User: The target is a 2Fe-2S ferredoxin: MAAETIKVIFIEDGTEKEIEALVGLSILEIAHENDIDLEGACEGSLACATCHVVLEEKTYNSLEEPEEAEEDMLDLAFGLTHTSRLGCQIILTKELDGMRILLPSATRNINL

The starting minibinder is: SNERQRAMLAEFDIIFSTFSERTLERMIRELKRRLRRVGYEDEVLNLMIITAERLLRRIRRAQ

This is the structural model for those sequences.
């Protein structure tokens, strides 16, 4: 069983960080392992939108469509785009090599 | 807060819910073309695309 890795590029405020990422982990998991500032408060339980990421359209279209529970939770994210996903729901595969992941600049803000 | 975002999503859902699958497909293509011209962060265009794509998925799943 060979460990497979791919290149993943996180983008925060225009700063790119290239990561060697293990296939089979989620975007949230690799972000935490590499000190990427992706909150993920509910740790992947679909109880928050704090792992919100924005993907390139080609990457977004290559993924399984989000389930309704993910869509409902995404409505709470700041900076929502048509290629937004929750990072905890995206499992890395070899086909995602080189993907670029934009971290939204806005944090979740529930305060009035 | 996301209150304005949620209100716009609900309004677009109402407006777009009467559109056929074919109309939604054409509209999504045009909205994406416009988004590329004005900038990928345009809030209104993104919310319209999100709503239209969700409605299209619901139509296709019901078949």
């Amino acid at each position: 069983m060979a460990a497979e890795t791919i290149k993943v590029i996180f983008i925060e405020d225009g700063t790119e960080k290239e990561i060697e990422a293990l296939v089979g982990l989620s975007i949230l998991e690799i972000a935490h392992e590499n000190d990427i500032d992706l909150e993920g408060a509910c740790e992947g339980s679909l109880a928050c939108a704090t792992c919100h990421v924005v993907l390139e359209e080609k990457t977004y279209n290559s993924l399984e469509e989000p389930e309704e529970a993910e869509e409902d939770m995404l409505d709470l994210a700041f900076g929502l785009t048509h290629t937004s996903r929750l990072g905890c729901q995206i499992i890395l595969t070899k086909e995602l090599d080189g993907m670029r992941i934009l971290l939204p600049s806005a944090t979740r803000n529930i305060n009035l | 807060s996301n209150e304005r975002q949620r209100a716009m999503l609900a309004e677009f859902d109402i407006i777009f819910s009467t559109f056929s699958e074919r109309t939604l497909e054409r509209m999504i293509r045009e909205l994406k073309r416009r988004l590329r011209r004005v900038g990928y962060e345009d809030e209104v265009l993104n919310l319209m695309i999100i709503t239209a794509e969700r409605l299209l998925r619901r139509i296709r799943r019901a078949q």

All structures and binding outcomes here are computed predictions, not measurements. What does L35M/R54M/R57K do to the binder?

Advisor: Predicted binding is sharply reduced. In the starting design, Arg54 and Arg57 on helix 3 form salt bridges with target Asp75 and Glu71, respectively, while Leu35 on helix 2 only grazes target His82. The variant has no reliable placement on the target. Losing a positive charge beside this acidic patch may matter, but no mutation is isolated.

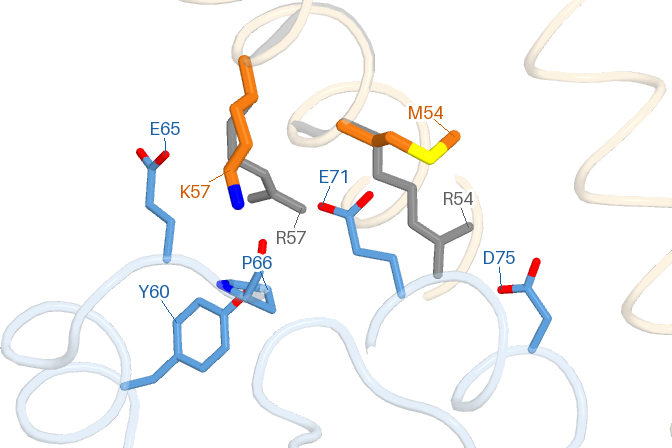
R57K and R54M are overlaid on the earlier pose near target Glu71 and Asp75, with old side chains gray, new ones orange and target residues blue. These views use one predicted model apiece and draw its polar contacts as dashes; only those that persist from model to model count as bonds in the text.

User: What about Y40E/N46D/L55I?

Advisor: Predicted affinity falls steeply. Binder Asn46 on helix 3 lies against target Thr81 and hydrogen-bonds to the backbone of target His82. The binder's loop residue Tyr40 just brushes that threonine, and its Leu55 makes no lasting contact. With no dependable structure for the variant, the cause stays unclear.

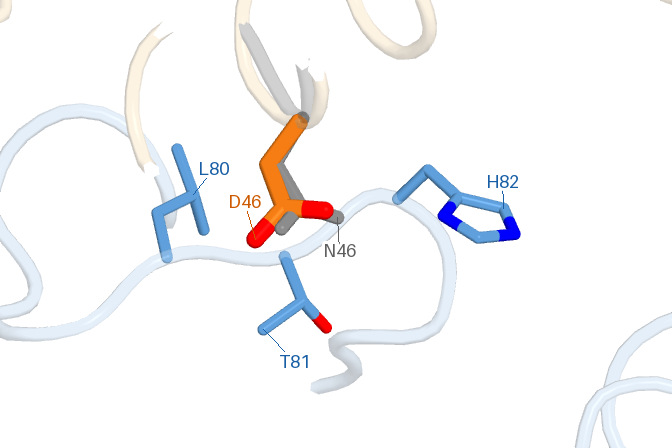
N46D is superimposed on the earlier pose beside target Leu80, Thr81 and His82.

User: How does Q5L/N46L/R61Y fare?

Advisor: It is far less likely to bind, by the model, and finds no convincing pose. Binder Gln5, on helix 1, hydrogen-bonds to the target backbone at Asp75 and Ala77, as Asn46 does at His82. Leucine side chains can make none of these bonds. Tyrosine also cannot replace the salt bridge from binder Arg61 to target Glu65, so several losses may contribute.

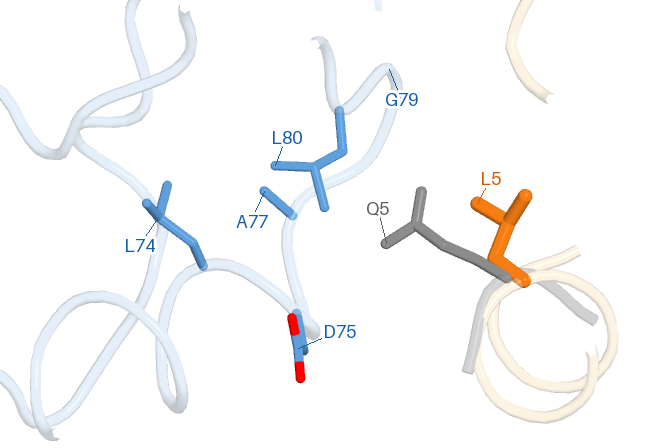
Q5L is placed on the earlier pose near target Asp75, Ala77 and Leu80.

User: And R57M alone?

Advisor: Predicted binding is greatly reduced, leaving no trustworthy complex. Binder Arg57 rests against target Glu65 and pairs with target Glu71. Methionine is long but uncharged, which suggests that this site needs arginine's charged tip.

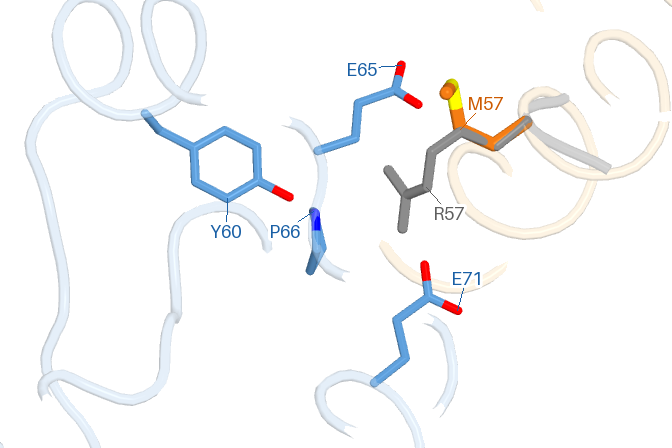
R57M appears on the earlier pose with target Tyr60, Glu65, Pro66 and Glu71.

User: What happens with K32R/R54Q/R57K?

Advisor: There is a large fall in predicted affinity. Binder Lys32 on helix 2 forms a salt bridge with target Glu57. Its charge is retained, as is that of binder position 57, but glutamine cannot reproduce Arg54's salt bridge to target Asp75. Either lost charge or altered reach could be responsible, since the new contacts are unresolved.

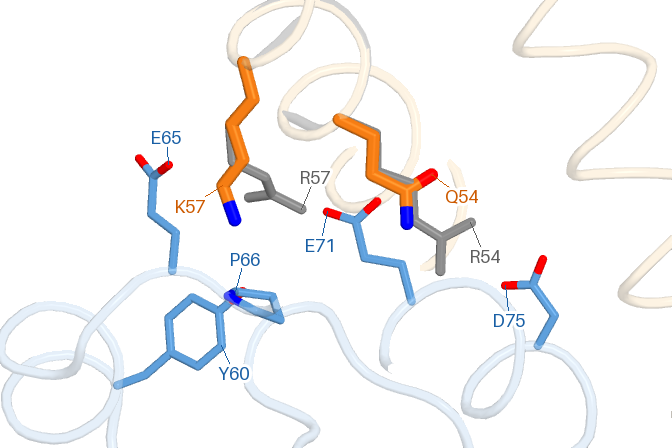
R57K and R54Q are laid over the earlier pose near target Glu65, Glu71 and Asp75.

User: What does S1W do?

Advisor: The variant is much less likely to bind, by the model. Ser1, at the binder's tip, only skims target Phe78, and the tryptophan version cannot be placed reliably. So faint a contact does not explain the loss.

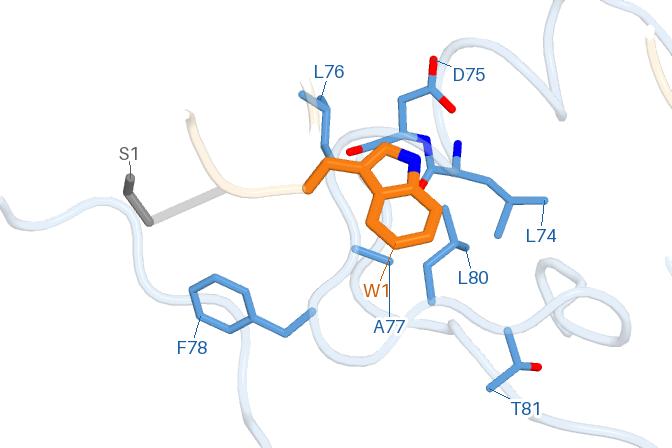
S1W is overlaid on the earlier pose near target Leu76, Ala77 and Phe78.

User: How about R57P?

Advisor: Predicted affinity falls heavily, and no clear pose emerges. Like methionine, proline cannot form the salt bridge to target Glu71. It also lacks a backbone amide hydrogen and may distort the binder's helix 3.

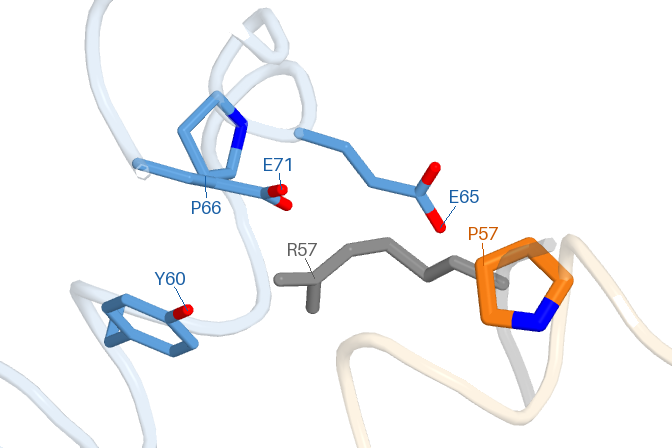
R57P is set on the earlier pose beside target Glu65, Pro66 and Glu71.

User: What comes of Y40E/D42S/N46H?

Advisor: Predicted binding is strongly reduced. Of these binder residues, only Asn46 engages the target substantially, at Thr81 and His82. A histidine ring may fit poorly there, but the variant's placement is uncertain, and either loop mutation could also contribute.

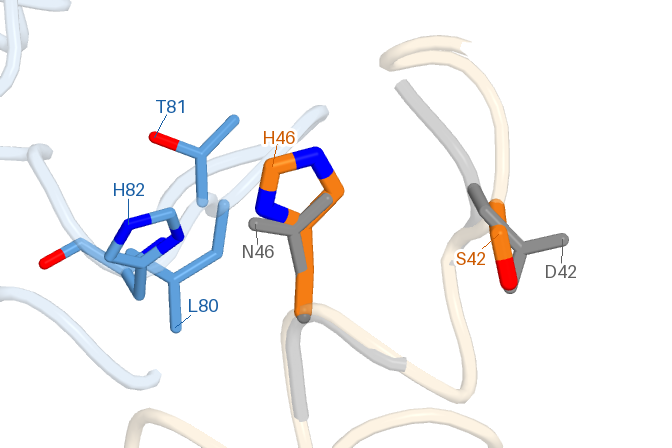
N46H and D42S are superimposed on the earlier pose near target Leu80, Thr81 and His82.

User: And K32T/R36E/N46D?

Advisor: Predicted affinity falls, so the starting sequence remains the working design. Threonine cannot keep binder Lys32's salt bridge to target Glu57, while binder Arg36 has no regular partner. Each mutation makes the binder more negative, which may disfavor an acidic surface, though there is no reliable pose to confirm it.

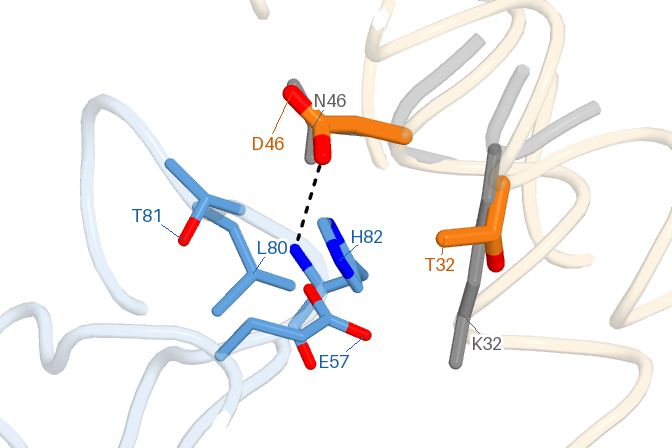
N46D and K32T are shown with target Glu57, Leu80, Thr81 and His82.

User: What does N46D do by itself?

Advisor: Predicted binding is improved, and this becomes the working design. Binder Asp46 keeps the contacts with target Thr81 and the His82 backbone, and adds a hydrogen bond to that histidine's side chain. This may outweigh the loss of binder Lys32's packing against target Glu57 and binder Arg61's salt bridge to target Glu65. The earlier variants containing N46D therefore probably suffer from their other mutations, alone or in combination with it.

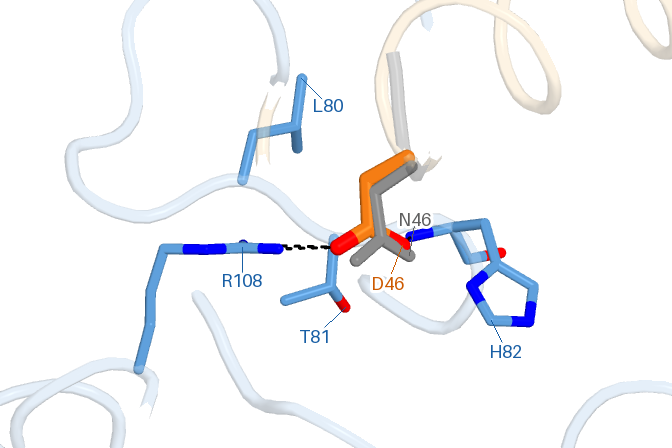
N46D is shown with target Leu80, Thr81, His82 and Arg108.

User: From there, what about N2L/D46N/I50R?

Advisor: Predicted affinity rises, and all three mutations enter the working design. On binder helix 3, Ile50 offers only nonpolar contact with target Leu80, Thr81 and His82. Arg50 still lies against Leu80 and His82, but also forms salt bridges with target Glu71 and Asp75 and a hydrogen bond to the Glu71 backbone. Its long stem and charged tip seem suited to this boundary between nonpolar and acidic surface.

Binder Leu2 stays against target Phe78 while giving up a hydrogen bond to the backbone of target Leu76. The restored Asn46 keeps all of aspartate's contacts, so those need no negative charge. Arg50 is a plausible contributor, but its effect is not isolated.

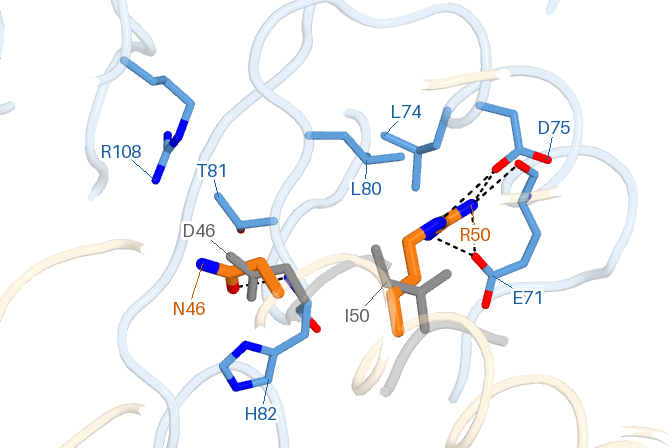
I50R and D46N appear with target Glu71, Asp75, Leu80, Thr81 and His82.

User: What is the effect of E43R?

Advisor: Predicted binding is essentially unchanged, and the working design keeps Glu43. Neither side chain at this helix 3 position holds a persistent target contact. Elsewhere, binder Arg58 gains contact with target Glu68, while binder Asn46 loses its bond to the side chain of target His82.

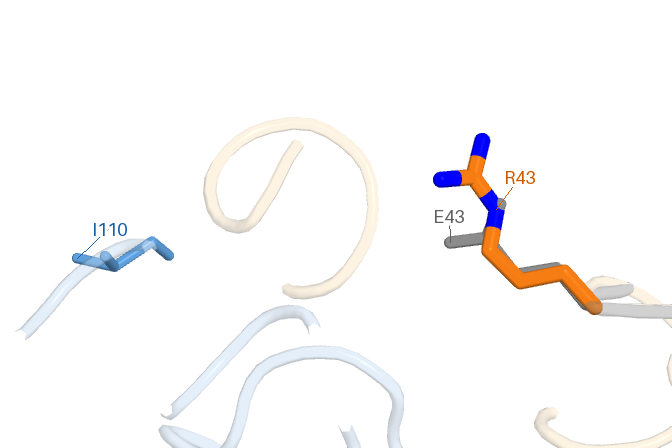
E43R is shown with target Ile110.

User: And I49T?

Advisor: This variant is far less likely to bind, by the model. Binder Ile49 on helix 3 leans against target His82, and with threonine no credible complex is predicted. The smaller, more polar side chain may cover the ring less well, and it is also less favorable in a helix.

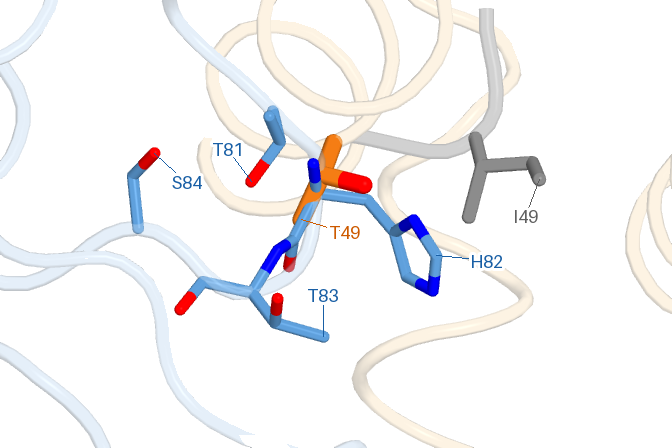
I49T is overlaid on the earlier pose near target Thr81, His82, Thr83 and Ser84.

User: How does N46S/E53L/R57N turn out?

Advisor: Predicted affinity falls sharply, with no well-defined pose. Replacing binder Glu53 removes a possible repulsion from target Glu57. However, serine may be too short to bond to target His82, and asparagine cannot maintain binder Arg57's salt bridge to target Glu71. Any benefit from E53L would be hidden in this combination.

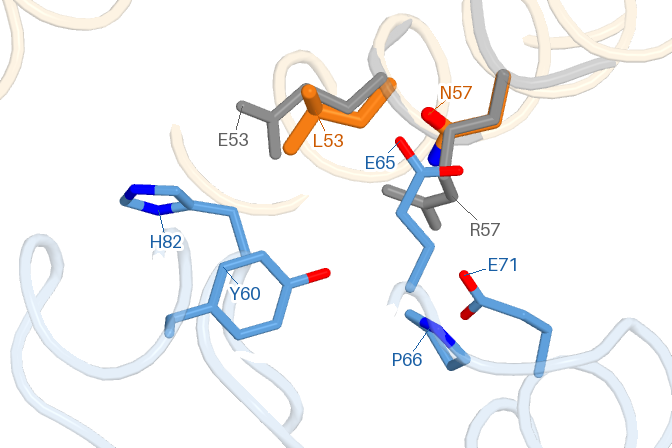
R57N and E53L are placed on the earlier pose near target Glu65, Pro66, Glu71 and His82.

User: What about Y40W/N46Q/R54K?

Advisor: It is more likely to bind, by the model, and becomes the working design. Where binder Tyr40 has no stable contact, the larger Trp40 reaches from its loop to target His82 and Thr83. Binder Gln46 preserves asparagine's packing and hydrogen bonds. Binder Lys54 keeps the contact with target Glu71 and the salt bridge to Asp75, but drops arginine's bridges to target Glu68 and Asp72.

Nearby, binder Arg57 gains a hydrogen bond to target Tyr60, and binder Arg58 pairs with target Glu71 as Arg50 lets it go. The gain could come from the new aromatic packing, the rearranged polar contacts or both.

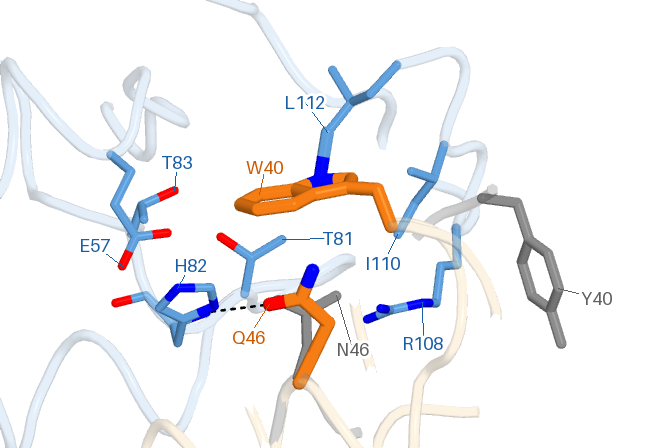
N46Q and Y40W are shown with target residues including Thr81, His82 and Thr83.

User: What does L2N/R50I/K54R do?

Advisor: Predicted binding is greatly reduced, and the binder's position becomes uncertain. These mutations restore starting residues at sites facing target Phe78, Glu71 and Asp75. Isoleucine cannot supply binder Arg50's salt bridge or hydrogen bond, a plausible cause that cannot be separated from the other reversions.

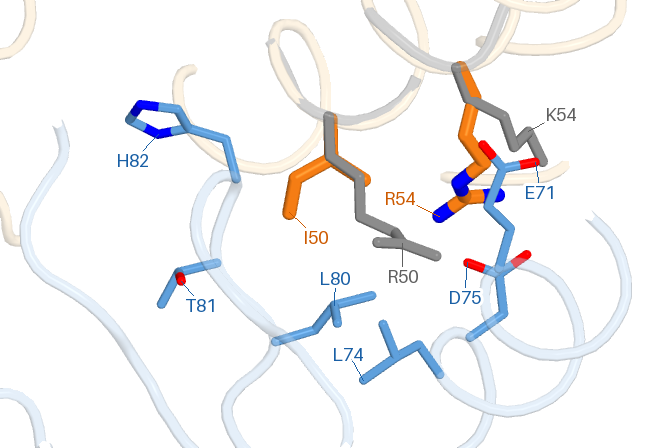
R50I and K54R are laid over the earlier pose near target Glu71, Leu74, Asp75 and Leu80.

User: And E43Q/Q46D/R50I?

Advisor: Predicted affinity falls a long way. The variant still has a modelled pose, in which binder Gln43 has no consistent partner and Asp46 keeps glutamine's contacts. Binder Ile50 touches target Leu80, Thr81 and His82, but lacks arginine's links to target Glu71, Leu74 and Asp75. Binder Trp40 also loses target Thr83, and binder Arg57 loses target Tyr60. R50I, shared with the previous variant, is the leading suspect, though it is never tested alone.

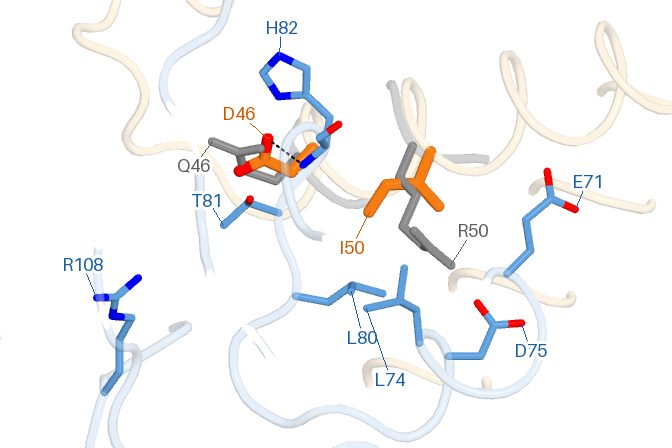
R50I and Q46D appear with target Glu71, Leu74, Asp75, Leu80, Thr81 and His82.

User: Which design is best overall, and what does this target want?

Advisor: The best carries N2L/Y40W/N46Q/I50R/R54K, and its predicted binding is greatly improved over the start, with a confidently modelled interface: SLERQRAMLAEFDIIFSTFSERTLERMIRELKRRLRRVGWEDEVLQLMIRTAEKLLRRIRRAQ

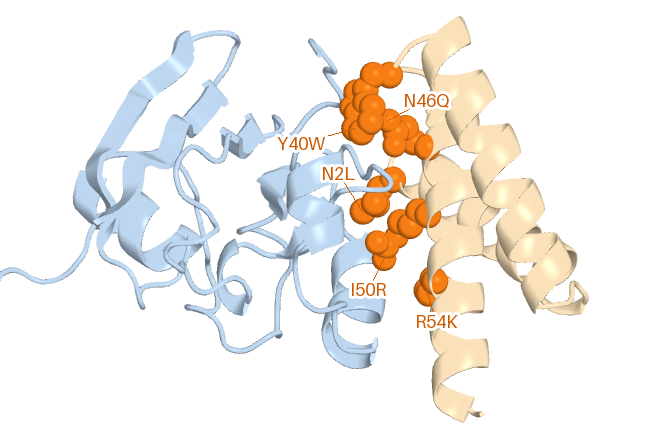
The final complex has the target in pale blue and the binder in pale orange, with side chains that differ from the start as orange spheres.

The predictions favor a positively charged face on binder helix 3, where Arg50, Lys54, Arg57, Arg58 and Arg61 meet the target's acidic Glu68, Glu71, Asp72 and Asp75. Arginine looks especially useful at binder positions 50 and 57, while 54 accommodates lysine or arginine. Binder Lys32 adds a salt bridge to target Glu57.

Along the target loop from Phe78 to Thr83, they favor nonpolar packing from binder Leu2, Leu9, Trp40, Leu47 and Ile49. Hydrogen bonds to the target backbone come from binder Gln5 and from position 46, where glutamine, asparagine and aspartate all make them.

The single mutations argue against methionine or proline at binder position 57, threonine at 49 and tryptophan at 1. Less directly, the combined variants argue against removing positive charge at 50 or 54, or putting leucine in place of the hydrogen-bonding side chains at 5 and 46.